Student: One arginine on a target helix stands out, with an aspartate, a phenylalanine, a valine and an asparagine from the binder around it. The target is an arginine repressor from Bacteroidota, and the binder is a 65-residue minibinder.

Target: MENKSQRLAEIKRIIQSEHVTSQDELLQKLISQGYLITQATLSRDLKLLKVAKMPDGGGSYRYVLPNAITSVHISSSSKQTMDGFLSIEFSGNIGVIKTVPAFSHTVASAIDAADVTSILGTLAGNDTVLLVTREGFTSSDVKQALLKEFPDLIDKLL

Starting binder: SNFVDEIPISEEQFLKYARESVEEGAKLLSVKQDDDMIVVKFEDKEGRFAMVFDKRYGEQWVVNL

Structure prediction before any mutation:
């Protein structure tokens, strides 16, 4: 209820012991157990736990947990920041990122390391990074992917 | 077209959904949008977060800040 650690443990238990196919299903199970929780809070918990969806046959998905090693690794990476990023503007499939002078290689390296599917690659100058959008994706796909990997960019992507 | 009637078509409708999806005491910090997405920032006891609505596909997701 007010104990976040207890709520997270119960989410893990349910996912590991039951066949859960939707977030609404999981929410209702938690509410039935006396948790005061909303969809947004559950979404935040699932992101924190790195819960994934796997196909289960018959056209639906089930929730699964990553292995124990992943949870330690994810905790390290959940504090990713993008120092030096100032702005991004798109011209067609090219995103032009402005950076603090001499930070372009750091920014480009961070983006490349995130291995974002919608990003084909980057090229760094001194204060500018060119980002190439992969065929089949849009600038919105790239912006959303960057926000997911680097939440501190939220005010710089719109 | 009837297709439009099946998709949320306004920022107001998404904001109502967002407020219903968060804890009642959560404080609205900002709303920003472009042609393709709406981003609503909130703060509650557990910290700051944003709800992102992708207008292209009618999909939403949440990010911890």
């Amino acid at each position: 209820m007010e104990n976040k650690s207890q709520r997270l443990a119960e989410i893990k238990r349910i996912i590991q012991s039951e066949h859960v196919t939707s977030q609404d299903e999981l929410l209702q199970k938690l509410i039935s157990q006396g948790y005061l929780i909303t969809q947004a809070t559950l979404s935040r918990d699932l992101k924190l736990l790195k819960v994934a969806k796997m196909p289960d046959g018959g056209g639906s998905y089930r929730y699964v947990l990553p292995n124990a090693i992943t949870s330690v690794h994810i905790s390290s990476s959940s504090k990713q920041t993008m120092d030096g990023f100032l702005s991004i503007e798109f011209s067609g499939n090219i995103g032009v990122i402005k950076t603090v002078p001499a930070f372009s290689h750091t920014v480009a390296s961070a983006i490349d390391a995130a291995d974002v599917t919608s990003i084909l690659g980057t090229l760094a100058g001194n204060d500018t990074v060119l980002l190439v959008t992969r065929e089949g994706f849009t600038s919105s796909d790239v912006k959303q992917a960057l926000l997911k990997e680097f939440p501190d960019l939220i005010d710089k992507l719109l | 077209s009837n297709f439009v009637d099946e998709i949320p078509i306004s920022e107001e409708q998404f904001l109502k959904y967002a407020r219903e999806s968060v804890e009642e005491g959560a404080k609205l910090l900002s709303v920003k949008q472009d042609d393709d997405m709406i981003v609503v920032k909130f703060e509650d006891k557990e910290g700051r977060f944003a709800m992102v609505f992708d207008k292209r596909y009618g999909e939403q997701w949440v990010v911890n800040l």

Tutor: That is the target's Arg44. Every structure and outcome here is computed, and none comes from an assay. Substitutions are in the binder, and their contact partners are target residues. Each step is compared with the parent, the best design so far.

Student: What about F3Y/E24M/W61F? Phe3 and Glu24 lack steady partners, while Trp61, in the last strand, hydrogen-bonds to Gln144 and lies against Leu147 and Lys148.

Tutor: This outperforms the start in silico and becomes the parent. The pose shifts: Met24 meets Leu36 and Thr38, Tyr3 grazes Ala52, and Phe61 keeps the packing without the hydrogen bond. Added nonpolar contact may help, though no substitution can take sole credit.

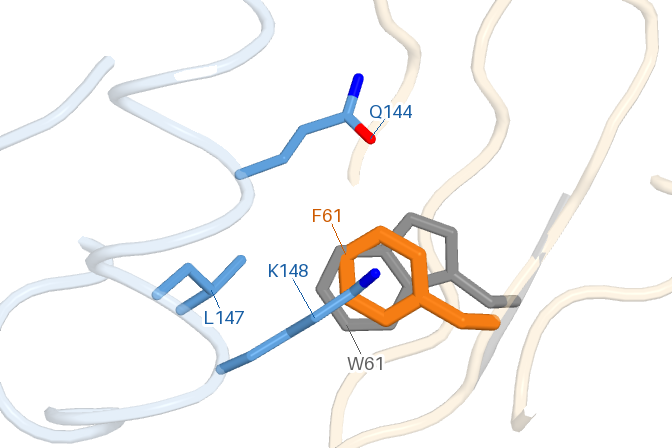
W61F beside target Gln144, Leu147 and Lys148, with the old side chain gray, the new orange and target residues blue. Only one of the repeated predictions is pictured each time, with dashes for its possible hydrogen bonds; some don't hold up in repeat predictions, and the text doesn't count them.

Student: And E46S/L65N? Glu46, in a loop, pairs with Lys4 and Arg7; the terminal Leu65 rests on Pro151 and Ile154.

Tutor: It is predicted to impair binding severely, and no reliable pose emerges. Losing salt bridges and a hydrophobic contact together is probably too costly.

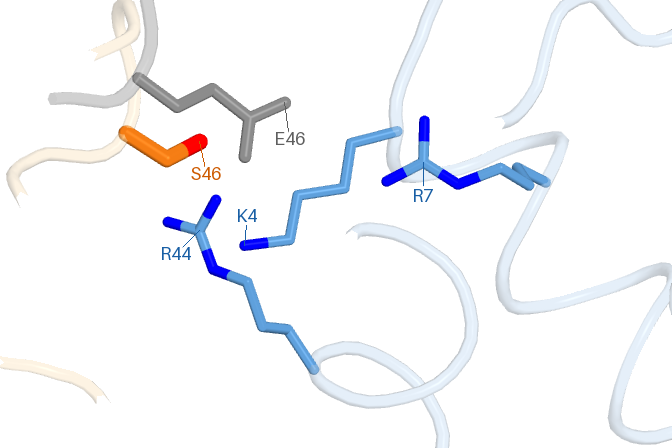
E46S with target Lys4, Arg7 and Arg44.

Student: R56K/L65S changes that leucine too, plus loop residue Arg56, which bonds to Thr138 and Asp141.

Tutor: It underperforms in silico. Lys56 only brushes Thr138, and Ser65 hardly reaches Pro151 and Asp152. Lysine apparently cannot reproduce arginine's bonding, and serine offers little nonpolar surface.

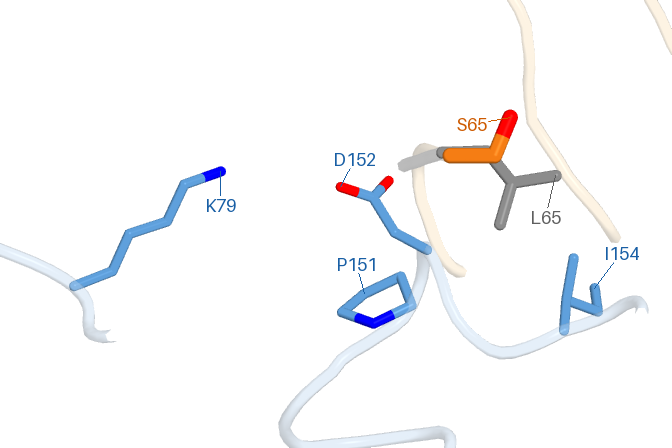
L65S with target Lys79, Pro151, Asp152 and Ile154.

Student: In D5G/N64D, Asp5 starts out paired with Lys47, and Asn64 hydrogen-bonded to Arg44.

Tutor: Binding is predicted to improve, so both substitutions carry forward. Asp64 forms a salt bridge with Arg44, plausibly a firmer link. Gly5 makes little contact, but the binder's Tyr3 now hydrogen-bonds to Lys47.

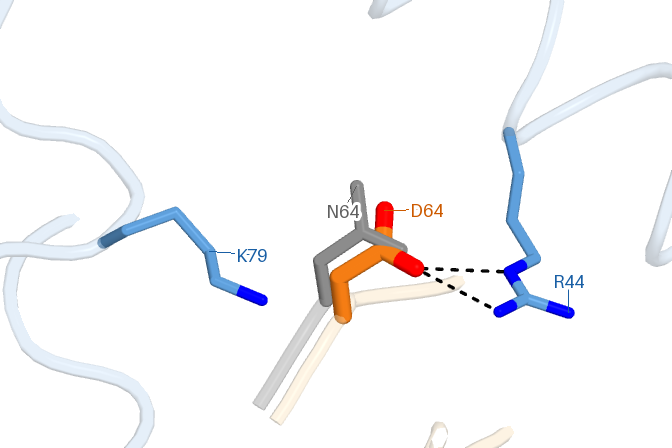
N64D with target Arg44 and Lys79.

Student: How does Y17L/F61Y fare? Tyr17, on the helix, bonds to Asp24 and touches Gln39; Phe61 covers Gln144, Leu147 and Lys148.

Tutor: It underperforms the parent in silico. Leu17 keeps only Gln39, while Tyr61 bonds to Gln144 but loses Leu147. A hydroxyl may suit that partly greasy spot poorly.

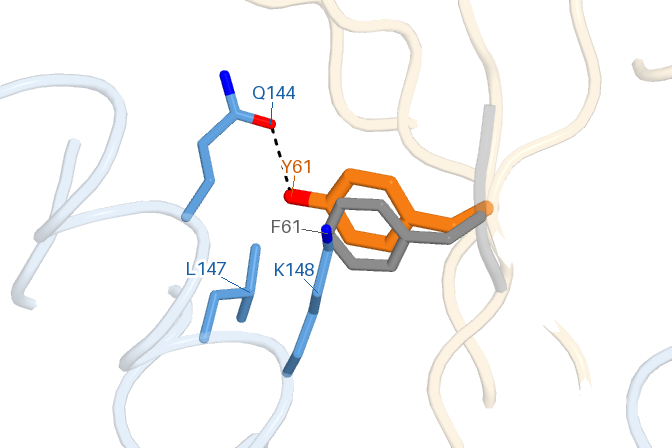
F61Y with target Gln144, Leu147 and Lys148.

Student: M24L/M51I? Met24 lies on Leu36 and Thr38, and Met51, in the third strand, on Ala40.

Tutor: The prediction is impaired binding. Leu24 moves to Ile37 and Thr38, and Ile51 scarcely meets Ala40. Branched side chains may lack methionine's flexible reach.

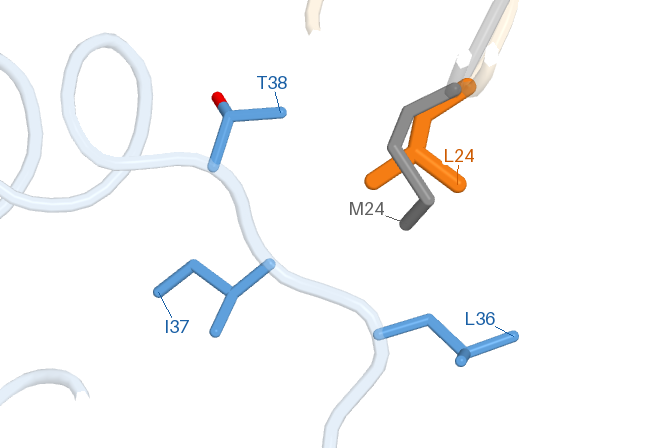
M24L with target Leu36, Ile37 and Thr38.

Student: Take Y3D/Q60N/D64I. Tyr3 contacts Lys47 and Lys148, Gln60 bonds to Gln39, and Asp64 pairs with Arg44.

Tutor: In silico, it underperforms by a wide margin. Asp3 pairs with Lys148, but Asn60 falls short of Gln39, and Ile64 merely leans on Arg44 and Leu48. The new salt bridge seemingly cannot replace the lost ring and polar links.

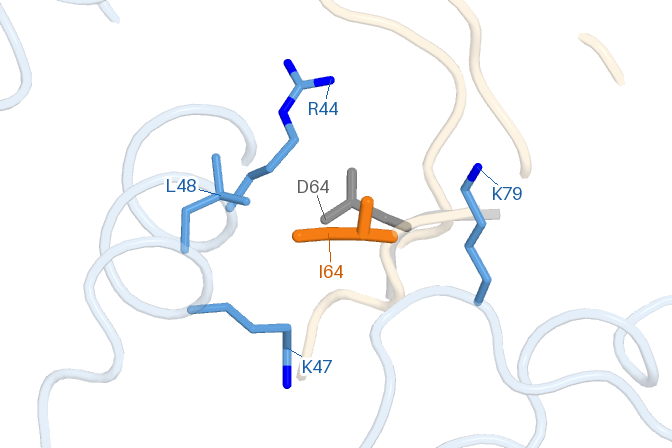
D64I with target Arg44, Lys47, Leu48 and Lys79.

Student: What of D44E/F49E? The binder's Asp44 pairs with Arg44, and Phe49, in the third strand, sits against that arginine and Ala40.

Tutor: This is predicted to impair binding greatly. Glu49 gains a salt bridge to Arg44, while Glu44 turns to Thr38 and Thr41. The arginine may need a ring against it as well as acids nearby.

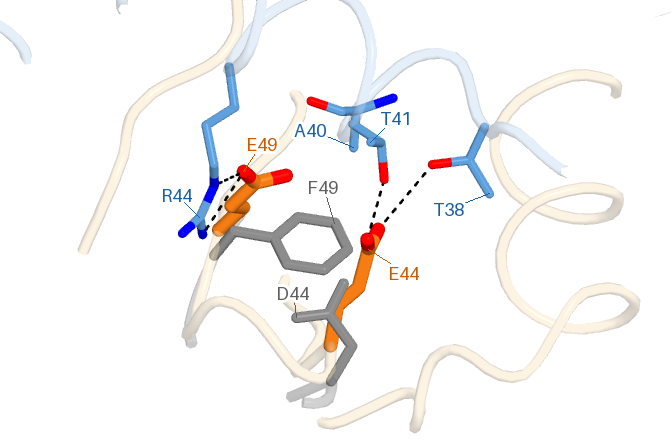
D44E/F49E with target Thr38, Ala40, Thr41 and Arg44.

Student: Y17N/Y57R? Tyr17 has its Asp24 and Gln39 contacts, and Tyr57, in a loop, just grazes Asp141.

Tutor: The pair underperforms in silico, although Arg57 forms a salt bridge with Asp141. Asn17 retains only Gln39, and the binder's Tyr3 loses its bond to Lys47, so changes elsewhere may outweigh the gain.

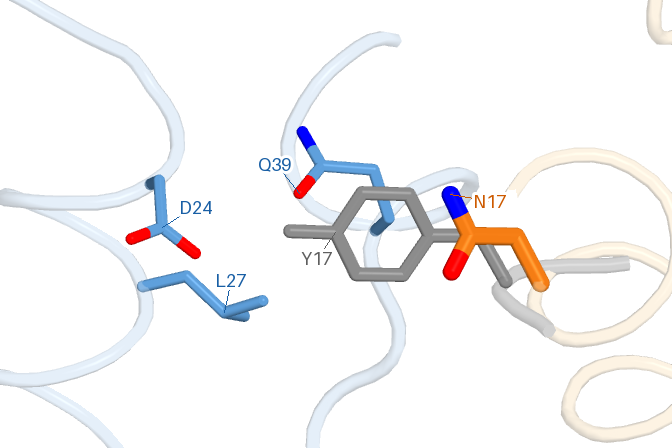
Y17N with target Asp24, Leu27 and Gln39.

Student: M24F/D44E alters the methionine on Leu36 and Thr38 and the aspartate paired with Arg44.

Tutor: It is predicted to impair binding. Phe24 adds Ile37 and Glu44 keeps the salt bridge, though the binder's Glu46 loses Arg7. The contacts offer no clear explanation.

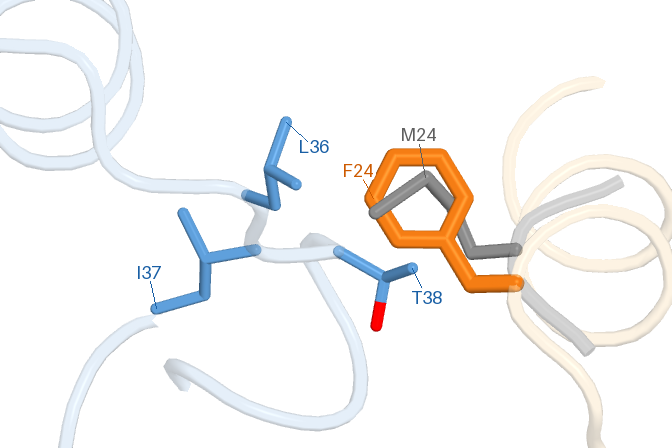
M24F with target Leu36, Ile37 and Thr38.

Student: And Y3L/F49V/A50R? Tyr3 touches Lys47 and Lys148, Phe49 touches Ala40 and Arg44, and Ala50 barely reaches Ile154.

Tutor: It underperforms heavily in silico, with no trustworthy placement on the target. Removing two rings and putting a bulky charge near a hydrophobic patch could each contribute.

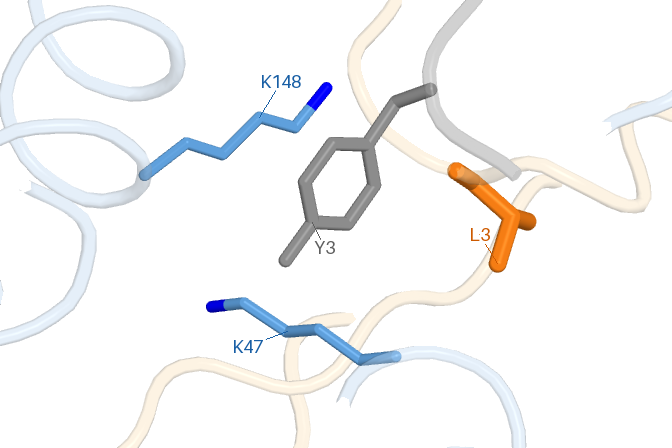
Y3L, overlaid on the parent's pose, with target Lys47 and Lys148.

Student: Y17D/R19E changes the tyrosine at Asp24 and Gln39, and a helix arginine with no steady partner.

Tutor: It outperforms the parent in silico and replaces it. Asp17 only skims Thr38 and Gln39, and Glu19 has no lasting contact, so direct interactions don't explain it. The fit may adjust: the binder's Gly5 gains a backbone bond to Ser43, and Met24 adds Ile37.

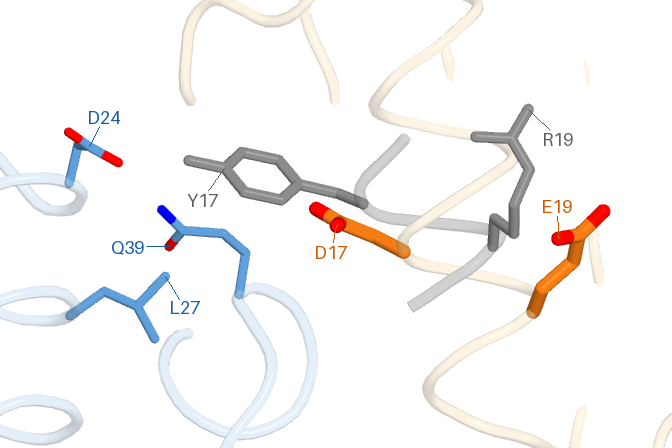
Y17D/R19E with target Asp24, Leu27 and Gln39.

Student: What happens with A50Y/R56T/F61E? Ala50 is near Ile154, Arg56 bonds to Thr138 and Asp141, and Phe61 covers Gln144, Leu147 and Lys148.

Tutor: Binding is predicted to be badly impaired, and the pose is too uncertain to read. Likely costs include the lost arginine and an acid facing Leu147.

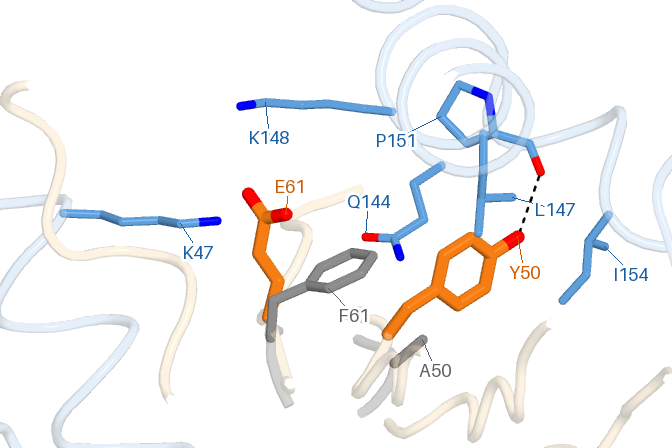
A50Y/F61E with target Lys47, Gln144, Leu147, Lys148, Pro151 and Ile154.

Student: D17N/M24E/L65V? Asp17 skims Thr38 and Gln39, Met24 spans Leu36 to Thr38, and Leu65 rests on Pro151 and Ile154.

Tutor: This strongly underperforms in silico. Asn17 touches Gln39 and Val65 keeps both partners, but Glu24 retains only Thr38. A charge probably suits Leu36 and Ile37 poorly.

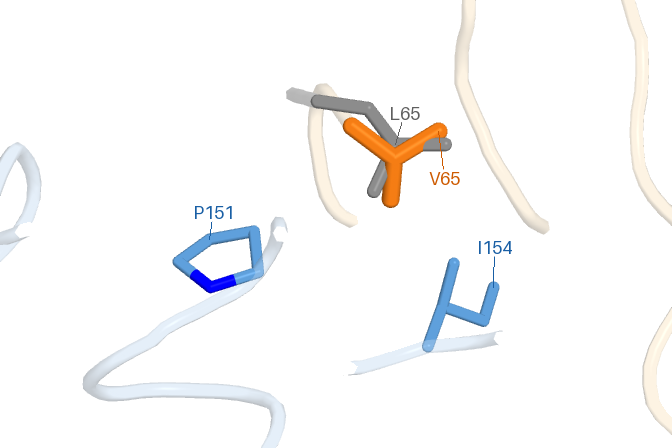
L65V with target Pro151 and Ile154.

Student: Consider E46Y/V62G/L65Y. Glu46 pairs with Lys4; Val62, in the last strand, contacts Ala40, Ser43, Arg44 and Lys47; Leu65 is as before.

Tutor: It is predicted to impair binding sharply. The pose shifts, Tyr46 finds no steady partner and Gly62 barely meets Lys47, although Tyr65 still covers Pro151 and Ile154. Glycine likely leaves a gap and loosens the strand.

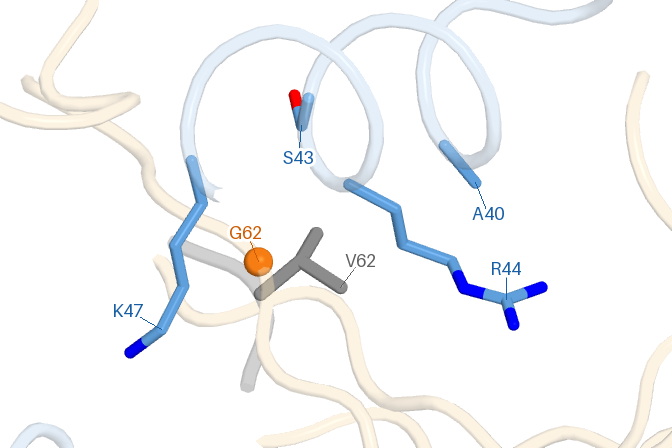
V62G with target Ala40, Ser43, Arg44 and Lys47.

Student: E6T/I7V/M37L? Glu6 pairs with Lys148, Ile7 touches Gln23 and Gln39, and Met37, in the second strand, reaches Gln144 and Leu158.

Tutor: It underperforms markedly in silico. Thr6 makes only a hydrogen bond to Lys148, Val7 loses Gln39, and Leu37 loses Leu158. Each side chain is shorter, suggesting that reach matters.

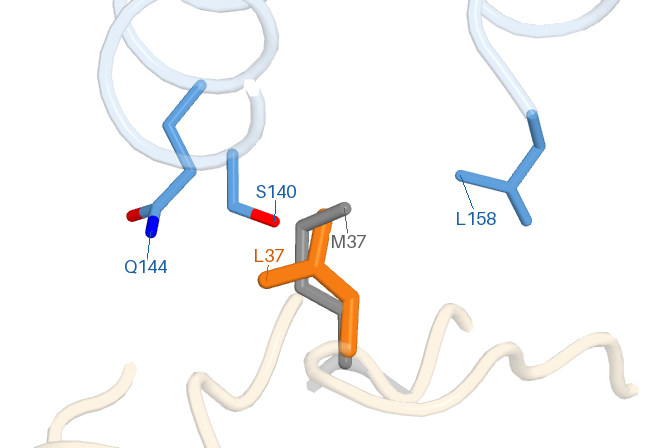
M37L with target Ser140, Gln144 and Leu158.

Student: In D17Y/A50F, both old residues make only glancing contact, Asp17 with Thr38 and Gln39, Ala50 with Ile154.

Tutor: The predictions show greatly impaired binding. Tyr17 regains Asp24, and Phe50 meets Leu147, Pro151 and Ile154, yet the binder's Ser1 and Tyr3 lose their bonds to Lys53 and Lys47. Extra bulk may displace that N-terminal loop.

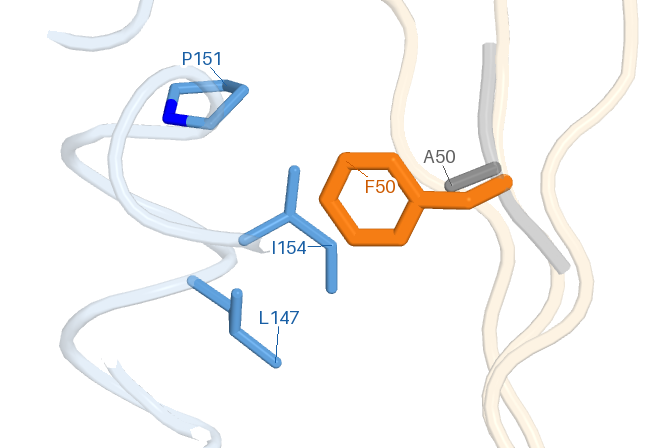
A50F with target Leu147, Pro151 and Ile154.

Student: And Y3F/D64N? Tyr3 bonds to Lys47 and touches Lys148, while Asp64 pairs with Arg44.

Tutor: It underperforms substantially in silico. Phe3 lies against Lys47 without a hydrogen bond, and Asn64 bonds to Arg44 without a charge. The hydroxyl, the charge or both appear important.

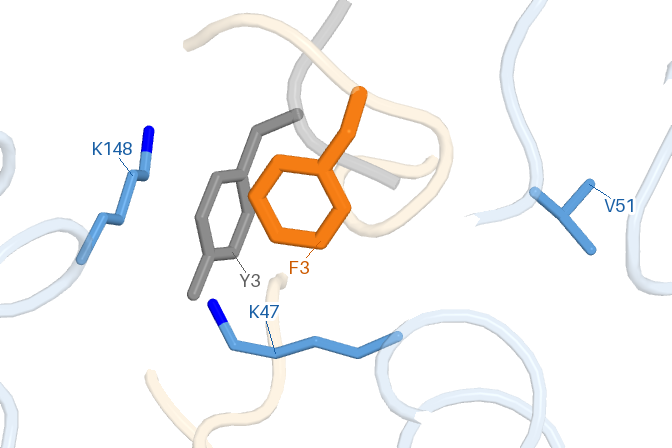
Y3F with target Lys47, Val51 and Lys148.

Student: Which design is best overall?

Tutor: The one carrying F3Y/D5G/Y17D/R19E/E24M/W61F/N64D, which far outperforms the start in silico and has a confidently predicted interface.

Final binder: SNYVGEIPISEEQFLKDAEESVEMGAKLLSVKQDDDMIVVKFEDKEGRFAMVFDKRYGEQFVVDL

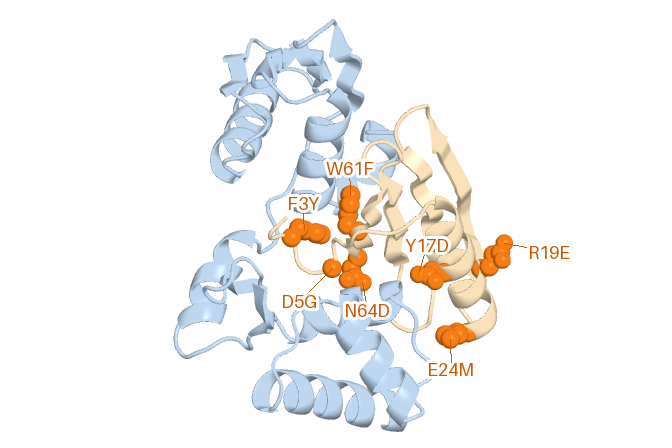
The final complex, with the target pale blue, the binder pale orange and the changed side chains as orange spheres.

Student: So what does this target want?

Tutor: Since substitutions came in groups, single positions remain inferences. Around the target's Arg44, the predictions favor aspartates at binder positions 44 and 64, with Phe49 and Val62 providing packing. They favor the binder's Phe61 against Leu147, Leu65 against Pro151 and Ile154, and flexible methionines at 24 and 37 reaching Leu36 and Leu158. The favored polar links run from the binder's Tyr3, Glu6, Glu46 and Arg56 to the target's Lys47, Lys148, Lys4 and Asp141, respectively. Aspartate at binder position 17 is favored too, for unclear reasons.

They disfavor bulk at binder position 50, acids at 24, 49 or 61, small polar residues at 65, and shortening side chains that only just reach their partners. An added contact is not enough if it costs others.